# An antibody Fv against translation initiation factor IF-1

Let's begin with a tyrosine. It sat on a helix among basic and nonpolar side chains, and all three heavy-chain loops of our antibody gathered around it. It belonged to our target, bacterial translation initiation factor IF-1.

The target sequence: MANNPLTEANGVVTEALPNTQFRVKLEDGREILAHLGGKMRLYHIKVMPGDNVRLQLSPYDDKGRITFRLK

The starting Fv: VH: QVQLVQSGAEVKKPGASVKVSCKASGYTFTNYPMEWVRQAPRQGLEWMGEILPEGGIARLNQKFKDRVTMTRDTSTSTVYMELSSLRSEDTAVYYCARDDYLYGMDYWGQGTLVTVSS VL: DIVMTQTPLSLSVTPGQPASISCRSSQSLVDEYGEIGLYWYLHKPGQPPQLLIYEASNRLSGVPDRFSGSGSGTDFTLKISRVEAEDVGVYYCMQALQLPLTFGGGTKVEIK

Co-folded model of the target and the binder:
């Protein structure tokens, strides 16, 4: 089960939500719910509406994990 | 191609300071944290701290808190680590490494040997 | 600080045979989203360390598929299915769940 890479995507944050969640508009036009990845939380990286971000997308639902802030 | 090029080896006396530079190229410098990791002879790897180049904010291993300073110069895409009040146990190879928040420390500098001897 | 303990301290392996390296942490490395803050590095002689595995089980691009990582919680394993000459060096696990980042003590792999 190891090595099935998650889908990476880029998007723009459209809304900051409670509990460190965000709405992100993907390049394909979808808008998804995302949370900050663990190292971004560890380093207290601030993400705001308008930021460009890299994400990993869940294969099971329309959710994602923000893994990089491009700014 | 991502490259991290560090300054050359240094020999220091106890009590002195050393400042090691790490020049980055091949990527957007301000998008990635830079980590500093050292290895003393016959010992393992030890994390010293990191700097976030966008704001210049450093987070330091408390073991070194009063002796280490990390800075950067965005105009030259260079980070610096300065260690003061050197002791013989600070003899080590010092590495800078770019940190991708997902992948970890994916690119490393060549290392800088700092020798502290009387 | 999270203490990372590796075993064995060294391995001497006949080429083509498997190797297994254990890493144990003093507390769980799984965060509230199920993400695992465990990484594996290889430090070959004469080279800087290189990243092999991120988040316990994912190979970095370019890392051969003979390397596999597994585990969760506090117990983690790196396996090399068939050791080759270029695999010689010291392997380190590292945690990035909390600061300071901490490494295991290292496992030296040699060819006999």
């Amino acid at each position: 089960m190891a090595n099935n890479p998650l889908t990476e995507a880029n998007g723009v944050v459209t809304e900051a939500l409670p509990n460190t969640q965000f709405r992100v508009k993907l390049e394909d036009g979808r808008e998804i719910l995302a949370h900050l990845g663990g190292k971004m939380r560890l380093y207290h990286i601030k993400v705001m509406p308008g930021d460009n971000v890299r994400l990993q997308l869940s294969p099971y639902d329309d959710k994602g994990r923000i893994t990089f802030r491009l700014k | 191609q991502v490259q991290l090029v560090q300054s050359g080896a240094e020999v220091k006396k106890p009590g002195a300071s050393v400042k090691v530079s790490c020049k980055a190229s091949g990527y957007t410098f301000t998008n990635y944290p830079m980590e500093w990791v050292r290895q003393a002879p016959r010992q393992g790897l030890e994390w010293m701290g990191e700097i976030l180049p966008e704001g210049g904010i450093a987070r330091l291993n408390q073991k070194f808190k009063d002796r280490v300073t990390m800075t950067r110069d965005t105009s030259t895409s260079t980070v610096y680590m300065e260690l003061s009040s050197l002791r013989s146990e600070d003899t080590a190879v010092y590495y800078c490494a770019r940190d991708d928040y997902l992948y970890g420390m994916d690119y490393w500098g060549q290392g800088t040997l700092v020798t502290v001897s009387s | 600080d999270i203490v990372m303990t590796q075993t064995p301290l060294s391995l001497s392996v006949t080429p083509g045979q498997p190797a297994s390296i254990s890493c144990r942490s003093s507390q769980s490395l799984v965060d509230e989203y199920g993400e695992i803050g465990l990484y594996w590095y290889l430090h070959k002689p004469g080279q800087p360390p290189q990243l092999l595995i991120y988040e316990a089980s994912n190979r970095l691009s370019g890392v051969p598929d003979r390397f596999s990582g597994s585990g969760s919680g506090t117990d983690f394993t790196l396996k090399i299915s068939r050791v080759e000459a270029e695999d010689v060096g010291v392997y380190y696990c590292m945690q990035a769940l909390q600061l300071p980042l901490t490494f295991g003590g290292g496992t030296k792999v040699e060819i006999k």

Every complex you'll meet was modelled, and every binding outcome was predicted from those models rather than measured.

Binder residues carry H: or L: for the heavy or light chain, while target residues, like that tyrosine, Y43, have no prefix. Numbering is sequential along each chain rather than by an antibody scheme. A script chose the changes and made each mutant from the best design so far, which I'll call the working design.

## 1. H:N31P

We opened with H:N31P; relative to the starting Fv, predicted binding improved. In CDR-H1, the asparagine had rested against F68 on a target strand, and proline did the same, although H:L52 lost contact with I45. Plausibly, a less polar side chain suited that aromatic neighbour. This mutant became the working design.

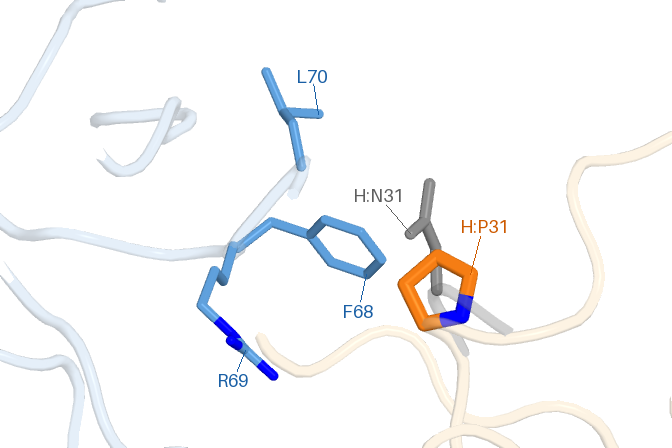
H:N31P near F68, R69 and L70, with the old side chain gray, the new one orange and target residues blue. In every panel, a dashed line is a polar contact in that particular model; only those that persist from model to model count as bonds in the text.

## 2. H:Y103L/L:E35Y

With H:Y103L/L:E35Y, the modelled complex seemed far more loosely bound. L:E35, in CDR-L1, had formed a salt bridge with R65 and hydrogen bonds to H35 and the G38 backbone. Tyrosine gave those up to lie against G38 and K39. In CDR-H3, H:Y103 had only grazed E8 and R54, and leucine found no lasting partner. I suspect the lost glutamate network, though the changes weren't separated. We kept neither.

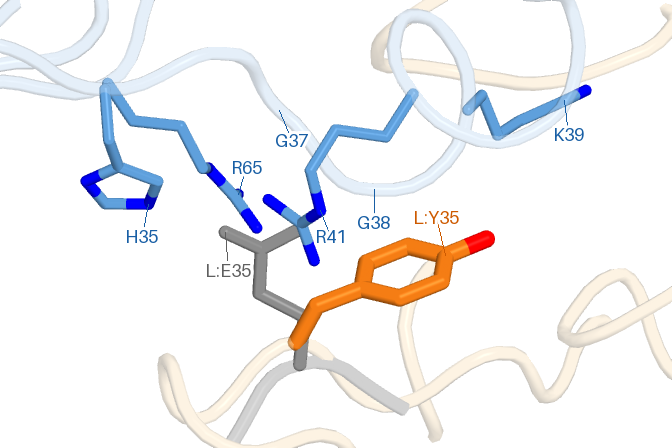
L:E35Y beside target residues H35, G38, K39 and R65.

## 3. H:P33L/L:Y54F

Here's what H:P33L/L:Y54F did to this binder: it left predicted affinity about the same. Leucine took over proline's contact with Y43 in CDR-H1, while framework position L:54 engaged the target with neither ring. Elsewhere, H:E35 lost its hydrogen bond to Y43 and L:A96 its contact with K39, at no evident net cost. The working design stood.

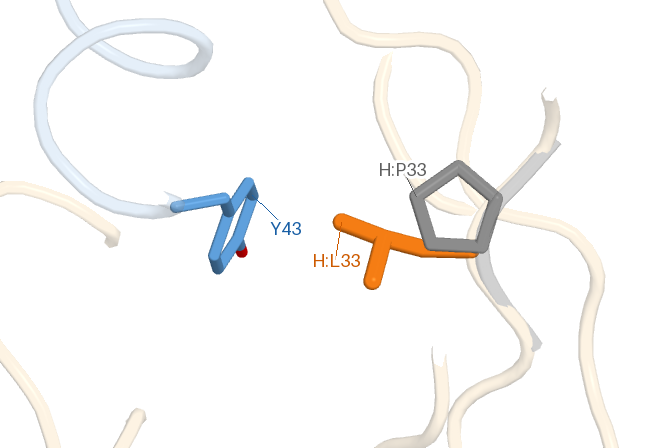
H:P33L next to the target's Y43.

## 4. H:E50L

The predicted effect of H:E50L on binding was favorable. This CDR-H2 glutamate had pressed against Y43 without hydrogen bonding to it. Leucine held that contact, and H:L52 returned to I45. Burying a carboxylate means stripping away its water, so a hydrocarbon was probably a cheaper way to cover the ring. We carried H:E50L forward.

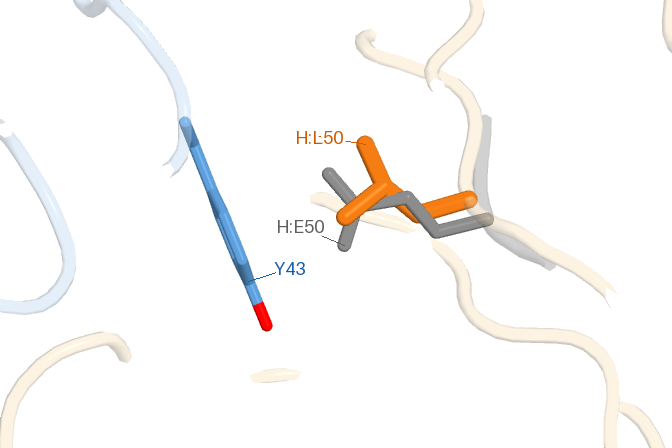
H:E50L alongside Y43 of the target.

## 5. H:L102N

Next came H:L102N; relative to the working design, predicted binding deteriorated. The CDR-H3 leucine had lain across Q56 and T67 on the target's strands. Asparagine stayed against T67 and hydrogen bonded to Q56. A new hydrogen bond has to repay those broken with water, and perhaps this one didn't. Leucine stayed in the working design.

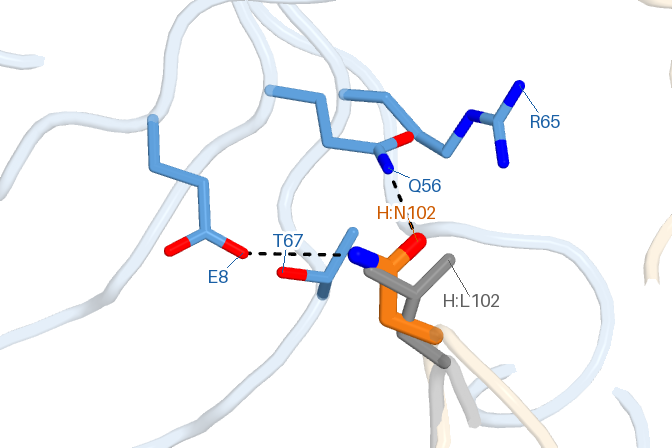
H:L102N among target residues E8, Q56, R65 and T67.

## 6. H:Y101F

With H:Y101F, the modelled complex seemed about as tightly bound. This CDR-H3 ring nestled among K39, M40, Y43, I45 and F68, and phenylalanine reached them all. Nearby, H:D99 settled against Y43 and H:Y103 lost its hydrogen bond to E8. The hydroxyl looked dispensable, but removing it brought no gain, so we kept tyrosine.

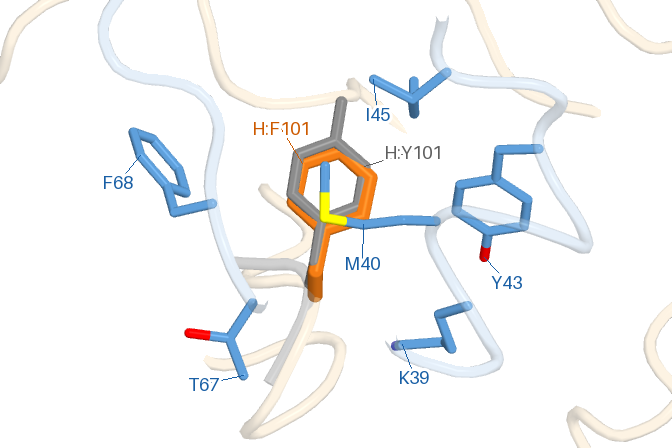
H:Y101F surrounded by the target's K39, M40, Y43, I45 and F68.

## 7. H:P31F

Here's what H:P31F did: it kept computed affinity roughly unchanged. Phenylalanine preserved the CDR-H1 contact with F68 and stretched on to L70 and K71. H:D99 gained packing against Y43, but H:Y101 slipped off K39 and H:Y103 lost its bond to E8. Gains and losses may have cancelled. Proline remained.

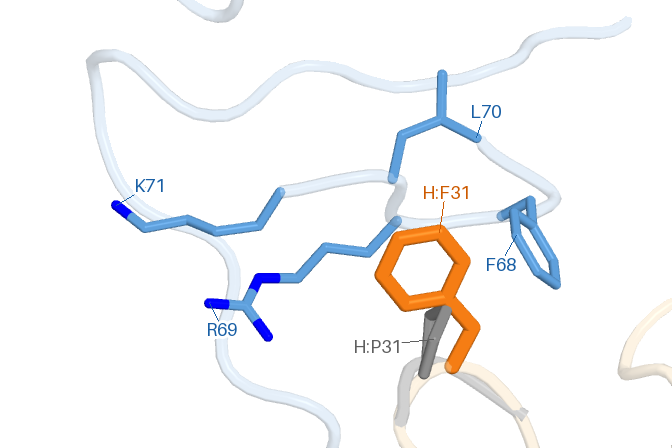
H:P31F with target residues F68, R69, L70 and K71.

## 8. H:Y103R/L:Y33D

The effect of H:Y103R/L:Y33D on predicted binding was essentially neutral. Arginine turned the CDR-H3 hydrogen bond with E8 into a salt bridge. In CDR-L1, aspartate still touched H35 and swapped tyrosine's packing against R41 for a salt bridge. H:Y101 also traded packing against K39 for a backbone hydrogen bond. Charge pairs compete with water, which may explain why they bought nothing overall. Neither change was kept.

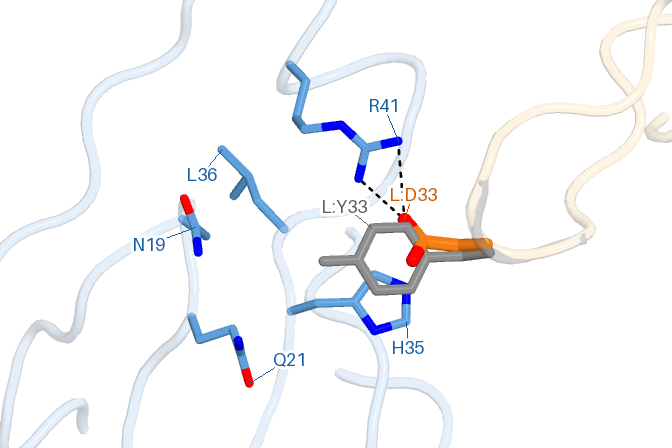
L:Y33D near the target's N19, Q21, H35 and R41.

## 9. L:Y33N

On to L:Y33N; relative to the working design, predicted binding persisted with little change. The tyrosine had leaned on H35 and R41, whereas asparagine reached only H35. Apparently an aromatic cover for R41 was optional, perhaps because L:D31 already paired with that arginine. We stayed with the working design.

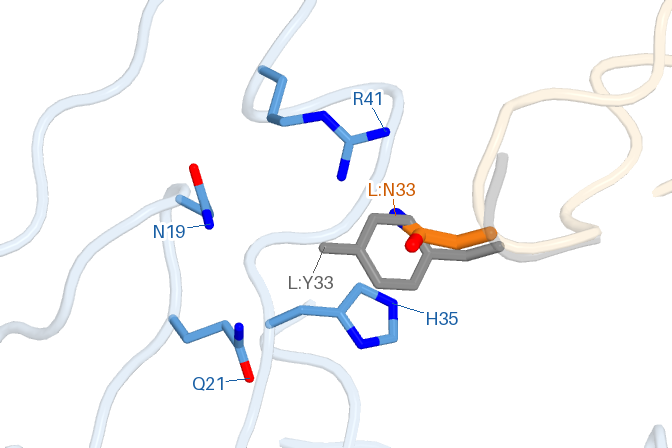
L:Y33N shown with target residues N19, Q21, H35 and R41.

## 10. L:A96M

With L:A96M, the modelled complex seemed more loosely bound. The CDR-L3 alanine had sat against K39 on the target helix. Methionine did too, finding no new partner, while H:R59 lost its packing against H44. My reading is that there was little room here, and extra bulk disturbed the fit. Alanine was retained.

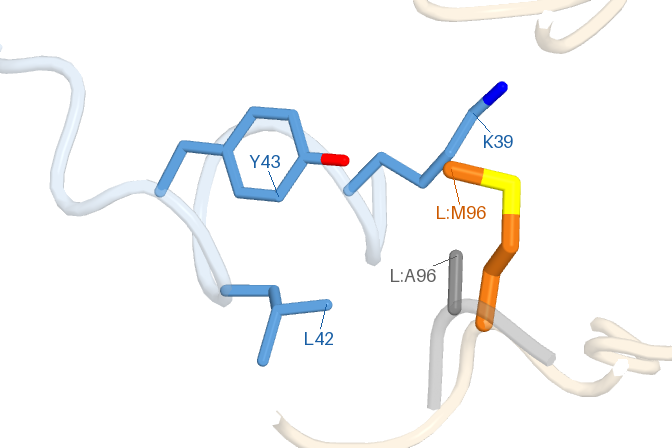
L:A96M facing K39, L42 and Y43 of the target.

## 11. H:E35R/H:D100N

Here's what H:E35R/H:D100N did to this binder: it lowered predicted affinity sharply. In CDR-H1, arginine still hydrogen bonded to Y43, as glutamate had, but brought a positive charge close to K39. In CDR-H3, asparagine gave up the salt bridge with R54 and merely brushed K39, which also shifted its packing from L:A96 to L:Y39. Repulsion, the lost bridge or both could have been responsible. We dropped the pair.

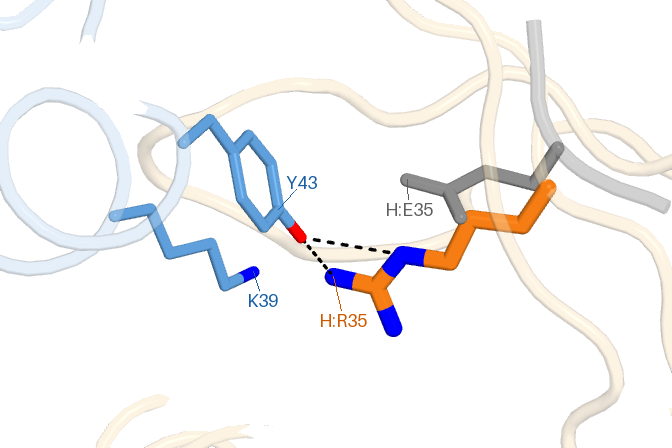
H:E35R beside the target's K39 and Y43.

## 12. H:Y101L

The computed effect of H:Y101L on binding was about neutral. Leucine kept this CDR-H3 position in touch with Y43, I45 and F68, but fell short of K39 and M40. That suggested the main job here was to cover the hydrophobic patch, which didn't require a ring. The working design kept its tyrosine.

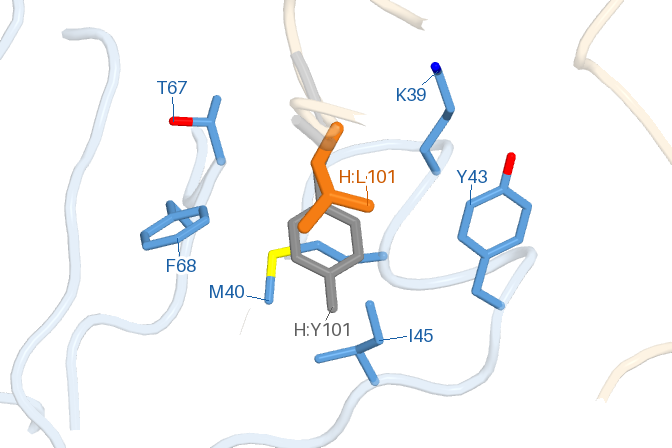
H:Y101L amid target residues K39, M40, Y43, I45 and F68.

## 13. L:Y33R/L:A96L

Then came L:Y33R/L:A96L; relative to the working design, predicted binding deteriorated. Arginine retained tyrosine's contacts with H35 and R41 and hydrogen bonded to the N19 backbone, but put like charge beside R41. Leucine extended alanine's reach from K39 to L42. Meanwhile L:E35 met G37 and lost its hydrogen bond to H35. Crowding at L:96 would fit the methionine result, though repulsion could also have contributed. Neither change went forward.

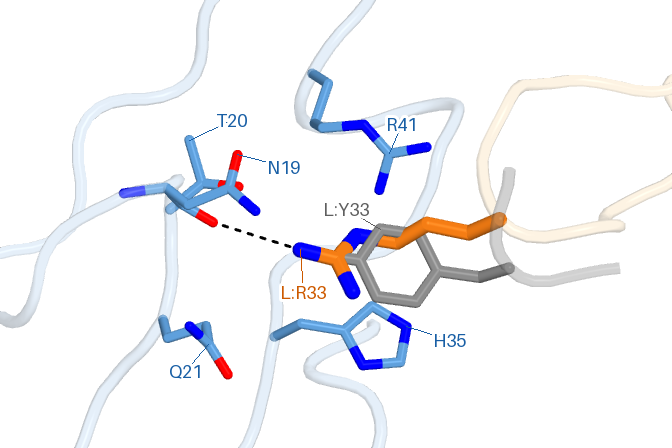
L:Y33R alongside the target's N19, H35 and R41.

## 14. H:E35L

With H:E35L, the predicted complex seemed about as tightly bound. The CDR-H1 hydrogen bond to Y43 disappeared and leucine only skimmed the ring, while H:D99 moved snugly against it. So this acid was replaceable, which hinted that mutant 11 had suffered from the incoming arginine or from H:D100N. We kept glutamate.

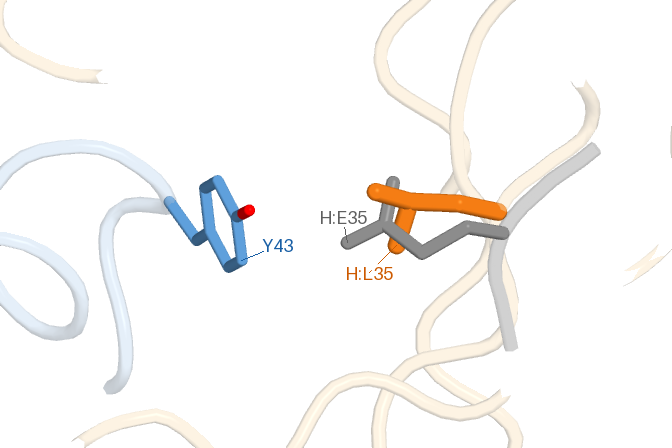
H:E35L near target residue Y43.

## 15. H:L102N/L:L60A

Here's what H:L102N/L:L60A did: it raised predicted affinity. Where leucine had touched Q56 and T67, asparagine now lay against R65 and T67. Its CDR-H3 neighbours gained too: H:Y101 made a backbone hydrogen bond to K39, and H:Y103 met R54 and hydrogen bonded to Q56.

Remember that H:L102N alone had set this same working design back. The difference was L:L60A, in CDR-L2, yet neither residue there held any steady contact with the target, so its contacts don't explain the reversal. An indirect effect on CDR-H3 was possible, but L:L60A was never tried alone. We carried both changes forward.

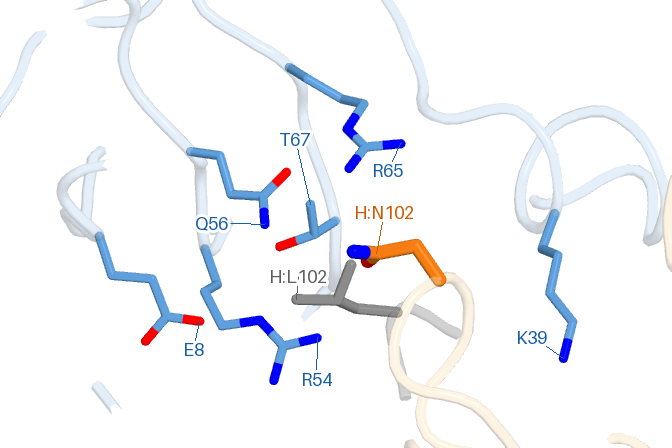
H:L102N with the target's K39, R54, Q56, R65 and T67.

## 16. H:D99M

The predicted effect of H:D99M on binding was detrimental. This CDR-H3 aspartate had made a salt bridge with K39 and a hydrogen bond to Y43; methionine offered both only nonpolar contact. L:Y39 picked up a hydrogen bond to K39, but H:D100 lost its bridge to R54, H:Y101 left F68 and H:N102 left R65. The aspartate probably helped seat the whole loop, and it stayed.

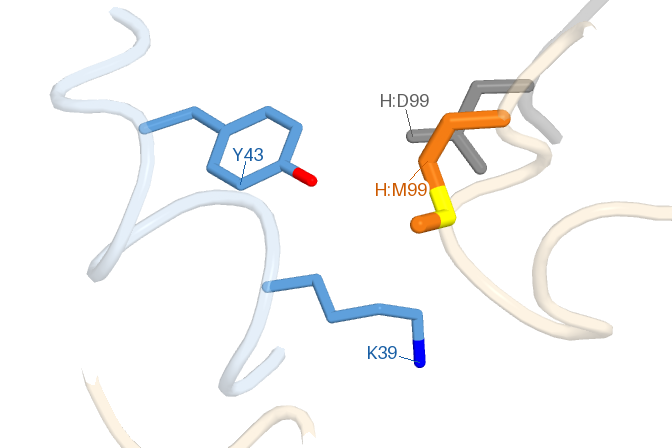
H:D99M next to K39 and Y43 of the target.

## 17. H:N102M

Now take H:N102M; relative to the working design, predicted binding held roughly steady. Methionine rested against R65 and T67 as asparagine had, though H:Y103 lost its hydrogen bond to Q56. In this background, the CDR-H3 position apparently had no special need for an amide. The change wasn't adopted.

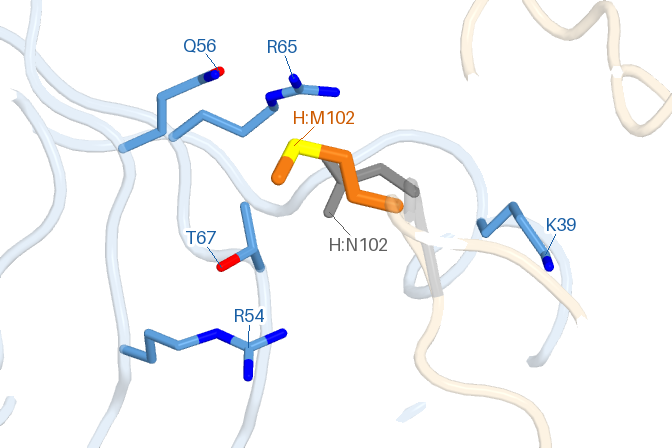
H:N102M near target residues Q56, R65 and T67.

## The resulting design

The best design overall was mutant 15, carrying H:N31P/H:E50L/H:L102N/L:L60A. It was predicted to bind far better than the starting Fv, and its interface was modelled with confidence.

Its sequence: VH: QVQLVQSGAEVKKPGASVKVSCKASGYTFTPYPMEWVRQAPRQGLEWMGLILPEGGIARLNQKFKDRVTMTRDTSTSTVYMELSSLRSEDTAVYYCARDDYNYGMDYWGQGTLVTVSS VL: DIVMTQTPLSLSVTPGQPASISCRSSQSLVDEYGEIGLYWYLHKPGQPPQLLIYEASNRASGVPDRFSGSGSGTDFTLKISRVEAEDVGVYYCMQALQLPLTFGGGTKVEIK

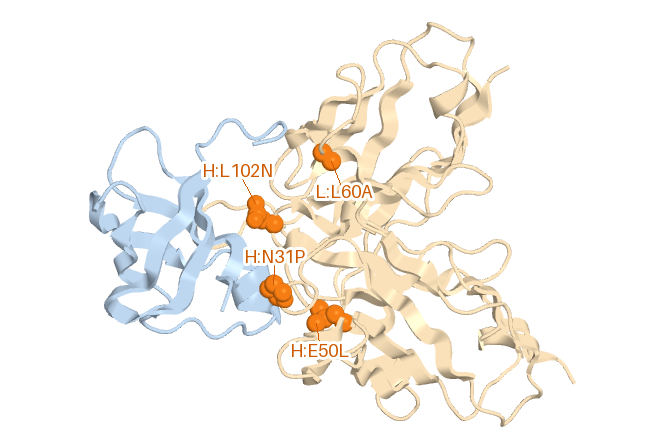
The whole final complex, with the target pale blue, the binder pale orange and side chains that differ from the start as orange spheres.

## What this target wants

So what should you take away? First, the predictions favored nonpolar cover for Y43, I45 and F68. Leucine beat glutamate at H:50, proline beat asparagine at H:31, and phenylalanine there matched proline. At H:101, tyrosine, phenylalanine and leucine served about equally.

Second, they favored keeping the acids paired with the target's basic residues. The cleanest case was H:D99 with K39. L:E35 with R65 and H:D100 with R54 also looked worth protecting, although each was removed only alongside another change.

Third, they favored a small residue at L:96, against the helix. They argued against bulk there and, less directly, against arginine at H:35 or L:33, close to K39 or R41. Otherwise those two positions were forgiving, accepting leucine and asparagine respectively.

Finally, judge changes in context. Asparagine at H:102 was favored only with alanine at L:60, and an extra hydrogen bond or salt bridge was no guarantee of progress. For tighter predicted binding, cover the hydrophobic patch, preserve the paired acids around it, and avoid crowding or positive charge beside K39 and R41.